Target, N-alpha-acetyltransferase 11: MNIRNARPDDLMNMQHCNLLCLPENYQMKYYFYHGLSWPQLSYIAEDEDGKIVGYVLAKMEEDPDDVPHGHITSLAVKRSHRRLGLAQKLMDQASRAMIENFGAKYVSLHVRKSNRAALHLYSNTLNFQVSEVEPKYYADGEDAYAMKRDLSQMTDELRRQLVLKKNRYVVLGSEETQGGTLPDAGEACLPKNPTSKDSGSSDSTDVQDSSEDLDSIS

Starting binder, a nanobody numbered sequentially along its chain: EVQLVESGGGLVQPGGSLRLSCAASGRTSGNYALGWYRQAPGKGRELVAGILVKTGETGYADSVKGRFTISRDNAKNTLYLQMNSLRPEDTAVYYCAFFLITDYRGRINFETYWGQGTLVTVSS

The site centres on a helical stretch of the target bearing K29, Y30, F32, Y33, L36 and S37. Nearby lie K59 on a strand and E61, E62 and Y137 in loops. The nanobody meets this surface with CDR2, CDR3 and part of its framework. All structures and effects on binding here are a model's estimates, not measurements.

## Mutant 1: L52T, T102Y

In the starting sequence, the initial working design, L52 of CDR2 lies against target L36 and S37, while T102 of CDR3 has no steady partner. These changes produce much weaker predicted binding. No reliable pose emerges, and the contacts do not explain why.

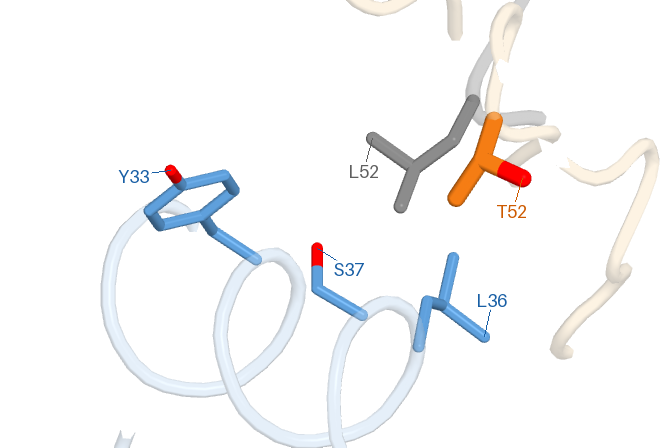
L52T beside target Y33, L36 and S37, overlaid on the earlier pose, with the old side chain gray, the new one orange and target residues blue. In every panel, a dashed line is a polar contact in that particular model; a bond that most other predictions lack is treated as absent in the text.

## Mutant 2: R105N, R107Y

In CDR3, R105 forms salt bridges with target E132 and E134, and R107 rests on target Y137. The mutant's predicted affinity trails far behind the working design's. Its placement is uncertain; removing two positive charges near an acidic patch may contribute.

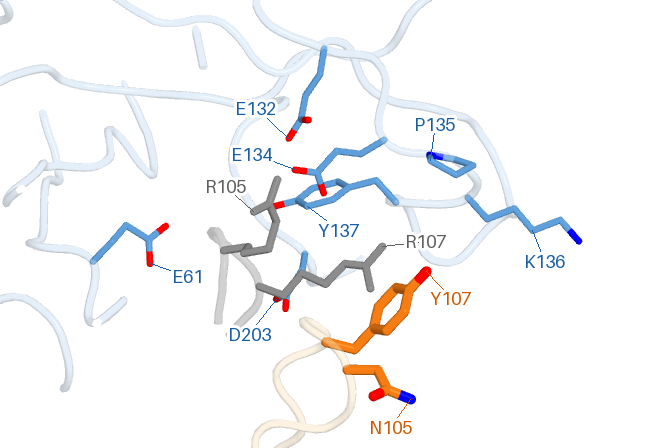
R105N and R107Y near target E132, E134 and Y137, overlaid on the earlier pose.

## Mutant 3: G50W, R105N, G106L

G50 of CDR2 grazes target F32 and L36. R105 holds its salt bridges, and the G106 backbone hydrogen-bonds to target E61 and Y137. Here predicted binding suffers greatly. The model finds no convincing pose, perhaps because large side chains at two glycines crowd the interface or distort the loops.

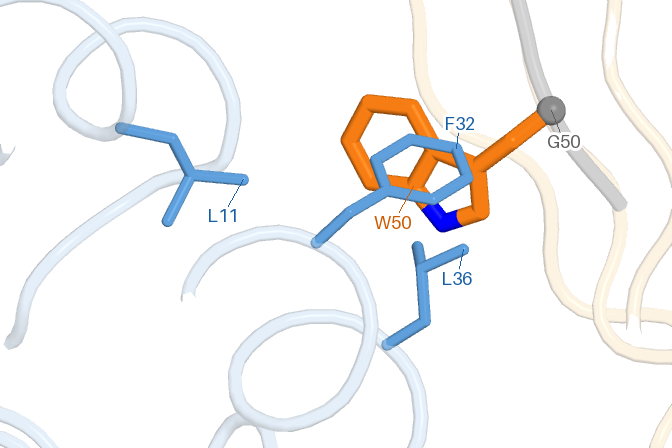
G50W near target L11, F32 and L36, overlaid on the earlier pose.

## Mutant 4: G59W, I101V, F110R

G59 of CDR2 brushes target F32 and L36. In CDR3, I101 touches target Y33, and F110 lies across target K29, Y30 and Y33. With these changes, the complex is expected to be far less stable. No pose is dependable. Exchanging a ring for a positive charge beside target K29 is one plausible cause.

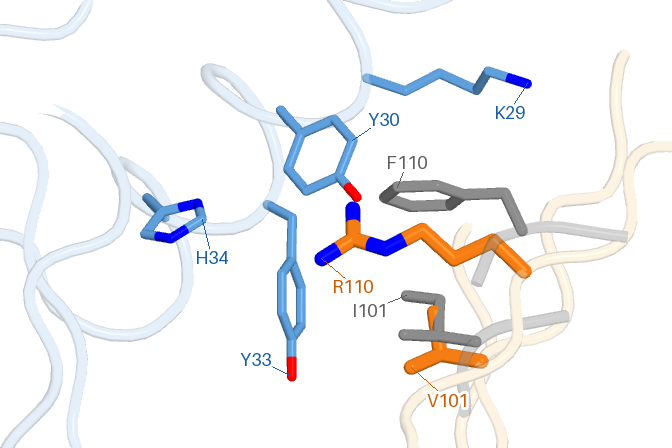
F110R and I101V near target K29, Y30 and Y33, overlaid on the earlier pose.

## Mutant 5: E57L, T112D

E57 of CDR2 touches target L36, and T112 of CDR3 hydrogen-bonds to target K29. This pair yields tighter predicted binding and enters the working design. L57 reaches both L36 and P39 of the target, D112 forms a salt bridge with K29, and binder T55 gains a hydrogen bond to the L36 backbone. Either change could help: one matches a nonpolar patch, the other complements a charge.

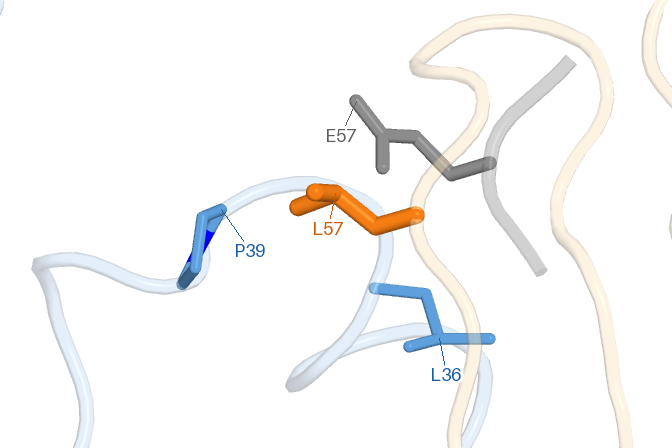
E57L beside target L36 and P39.

## Mutant 6: D103L, G106L, D112S

In CDR3, D103 hydrogen-bonds to target Y33 and pairs with target K59, though it sits near the like-charged target E61. The G106 backbone bonds to E61, and D112 pairs with target K29. Computed affinity falls far below that of the working design. No credible pose remains, possibly because both lysines lose their acidic partners.

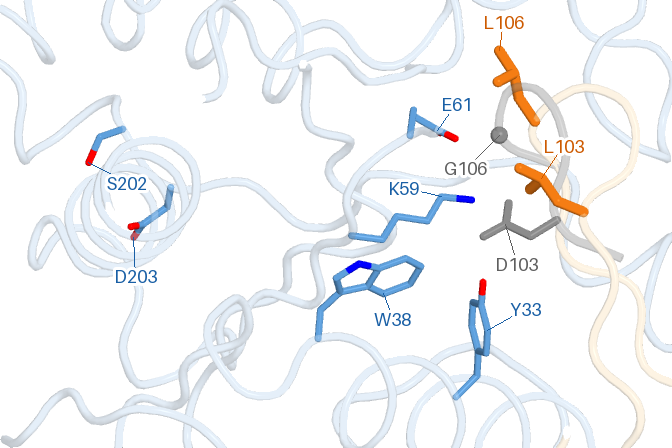
D103L and G106L near target Y33, K59 and E61.

## Mutant 7: R107W, I108E

R107 now only skims target Y137. Its neighbour I108 nestles against target Y30, Y33 and K59, with a backbone hydrogen bond to Y30. Modelled binding deteriorates sharply, and the placement becomes unreliable. Burying glutamate against two aromatic rings probably costs more than the nearby lysine can repay, although tryptophan may share the blame.

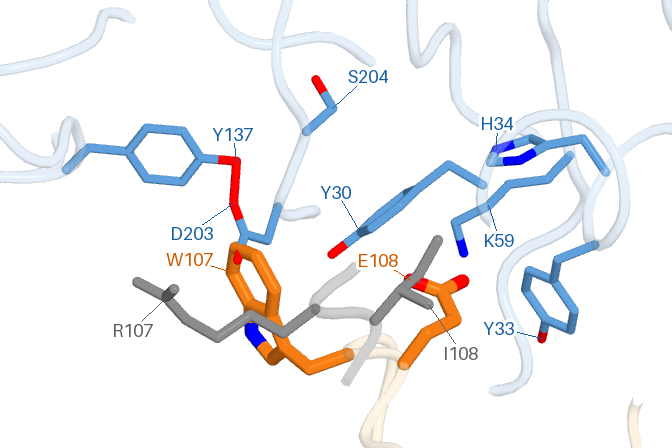
I108E and R107W near target Y30, Y33, K59 and Y137, overlaid on the earlier pose.

## Mutant 8: L52G, L57H, R107Q

L52 contacts target L36 and S37, L57 covers target L36 and P39, and R107 lightly touches target Y137. The predicted complex is about as stable as before, so the working design stands. In a shifted pose, G52 makes little contact and H57 keeps only P39. Q107 settles on Y137, and binder G106 regains its backbone bond there, perhaps offsetting the thinner CDR2 packing.

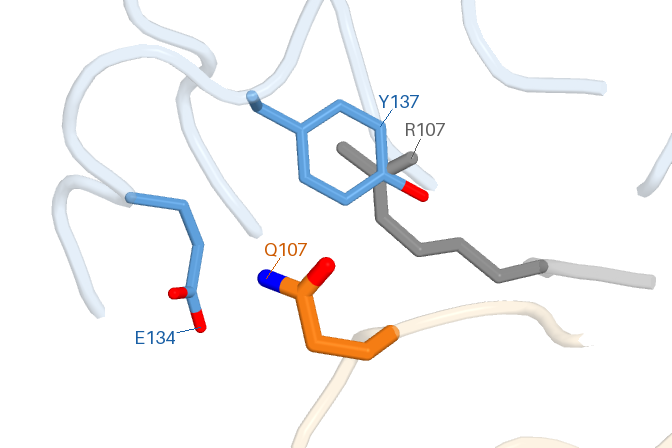
R107Q near target E134 and Y137, with the old binder overlaid on the new pose.

## Mutant 9: G50A, F110W

G50 sits at the edge of target F32 and L36, and F110 spans target K29, Y30 and Y33. The result is weaker predicted binding. A50 presses on F32 and W110 keeps all three partners, but the pose moves. The added bulk may displace an already close fit.

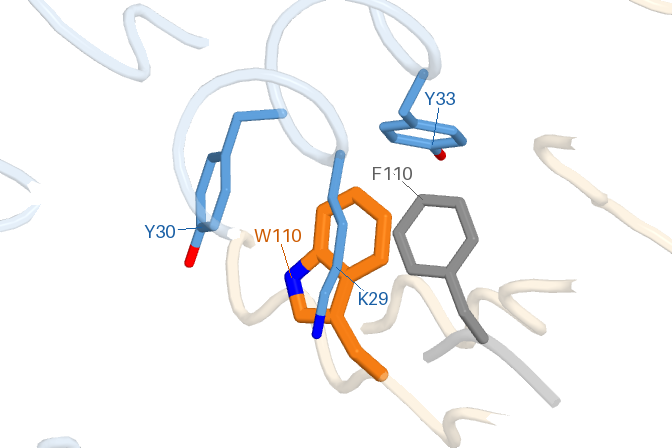
F110W against target K29, Y30 and Y33.

## Mutant 10: G50L, F110D

The same glycine and phenylalanine change, again starting from a light touch on target F32 and L36 and packing across K29, Y30 and Y33. Expected affinity trails the working design's. L50 meets F32, while D110 pairs with K29 and hydrogen-bonds to Y30 but leaves Y33. The pose shifts, and CDR2 loses contacts with target L36, S37 and P39. The new polar bonds apparently cannot cover these losses.

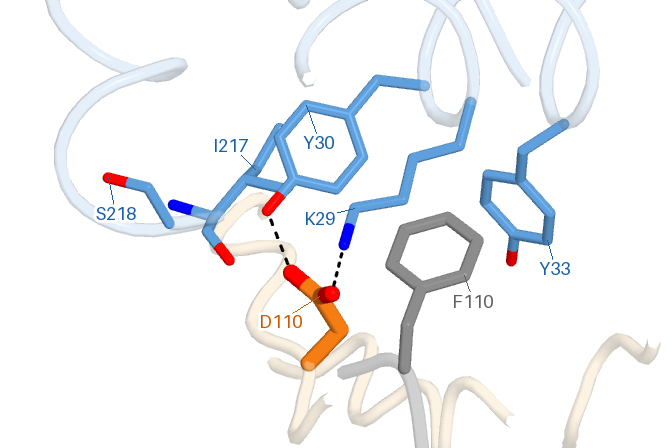
F110D near target K29, Y30 and Y33.

## Mutant 11: N31M, I101M

N31 of CDR1 just reaches target Y33, on which I101 rests. With two methionines, predicted binding suffers severely, and no pose is trustworthy. Flexible chains may support the ring less well than branched isoleucine, but the contacts do not settle the matter.

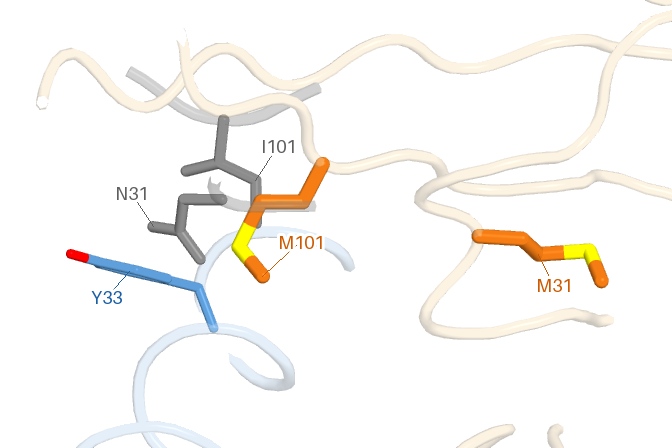
N31M and I101M around target Y33.

## Mutant 12: L52T, Y104R

L52 lies on target L36 and S37, while Y104 of CDR3 has no lasting contact. The complex is expected to be more stable, and both changes are carried forward. T52 retains L36, binder K54 gains packing on S37, and R104 grazes target E61, where its charge may help. L52T also appeared in mutant 1, so that loss likely reflects T102Y or the different background.

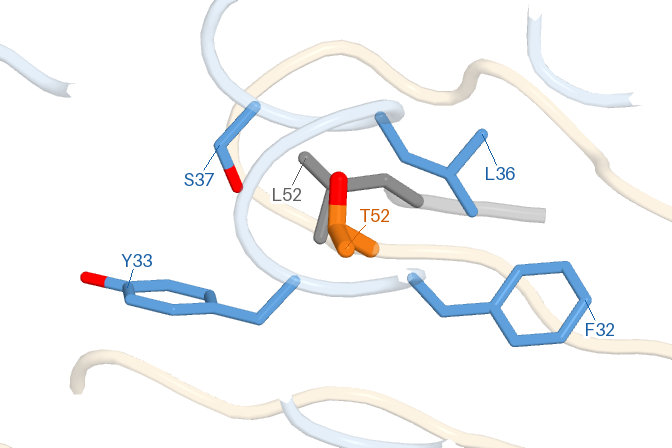
L52T beside target F32, Y33, L36 and S37.

## Mutant 13: R107A, I108D

R107 now lies on target Y137 and hydrogen-bonds to its backbone, while I108 remains against target Y30, Y33 and K59. These changes produce far weaker computed binding. Neither new residue holds a steady contact, the pose shifts, and binder K54 and T55 let go of target S37. As in mutant 7, an acid seems ill suited to position 108, though both mutants also alter 107.

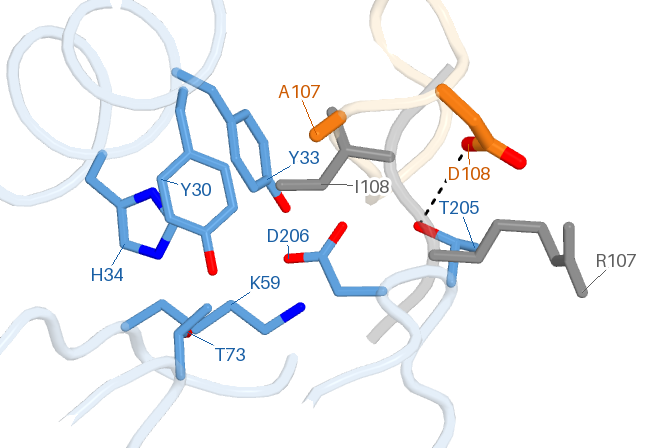
I108D and R107A near target Y30, Y33 and K59.

## Mutant 14: A33L, F99H, R105G

Binder A33 in CDR1 has no consistent partner, F99 of CDR3 touches target K29, and R105 now makes a backbone hydrogen bond to target E61. The mutant's predicted affinity exceeds the working design's, and all three changes are kept. L33 packs against target K29 and F32, H99 preserves the K29 contact, and G105 skims target E61, H110 and Y137. Leucine plausibly fills empty space, though its contribution is not isolated.

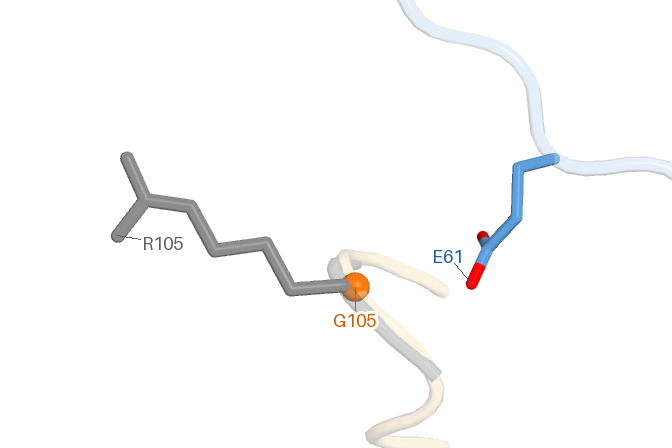
R105G near target E61.

## Mutant 15: G50E, I101T, R107G

G50 brushes target F32 and L36, I101 rests on target Y33, and R107 bonds to the target Y137 backbone. Predicted binding declines. E50 contacts F32, T101 stays on Y33, which binder L33 also reaches, and G107 loses hold of the target. Placing charge against a nonpolar ring and losing the Y137 bond are both plausible costs.

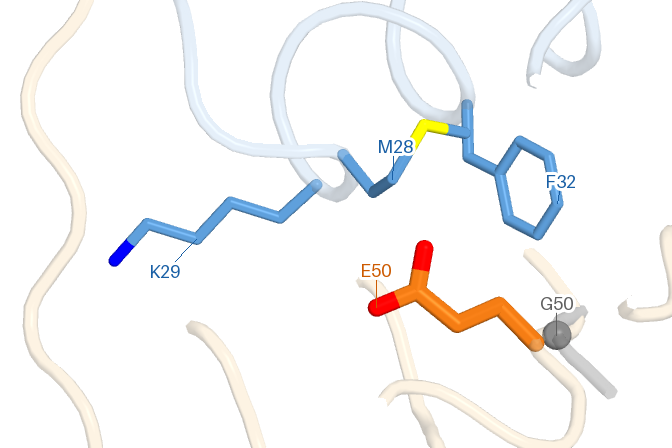
G50E near target M28, K29 and F32.

## The resulting design

Mutant 14 is the best overall, with a confidently modelled interface and far better predicted binding than the start. It carries A33L, L52T, E57L, F99H, Y104R, R105G and T112D.

Final sequence: EVQLVESGGGLVQPGGSLRLSCAASGRTSGNYLLGWYRQAPGKGRELVAGITVKTGLTGYADSVKGRFTISRDNAKNTLYLQMNSLRPEDTAVYYCAFHLITDRGGRINFEDYWGQGTLVTVSS

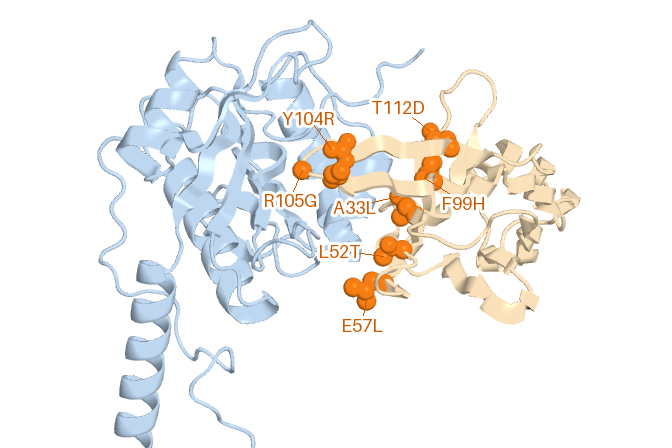
The final complex, with the target pale blue, the binder pale orange and the changed side chains as orange spheres.

## What the target asks of a binder

The predictions favor nonpolar cover for the target's helical face. Binder I101, I108 and F110 surround target Y33, with the latter two also meeting Y30. Binder L33 and framework L47 cover target F32, and L57 covers target L36 and P39.

Around this core, they favor complementary charges: binder D112 with target K29, D103 with target K59, K54 with target E62, and K65 with target D9. Binder T52 and T55 hydrogen-bond to target S37 and the L36 backbone, while the G106 backbone and R107 secure the region of target E61 and Y137. Position 105 can do without arginine, and 107 appears to tolerate glutamine.

The predictions argue against acids at binder 108, side chains at glycines 50 and 106, and the tested replacements of I101 and F110. Because every mutant combines changes, these preferences remain inferences.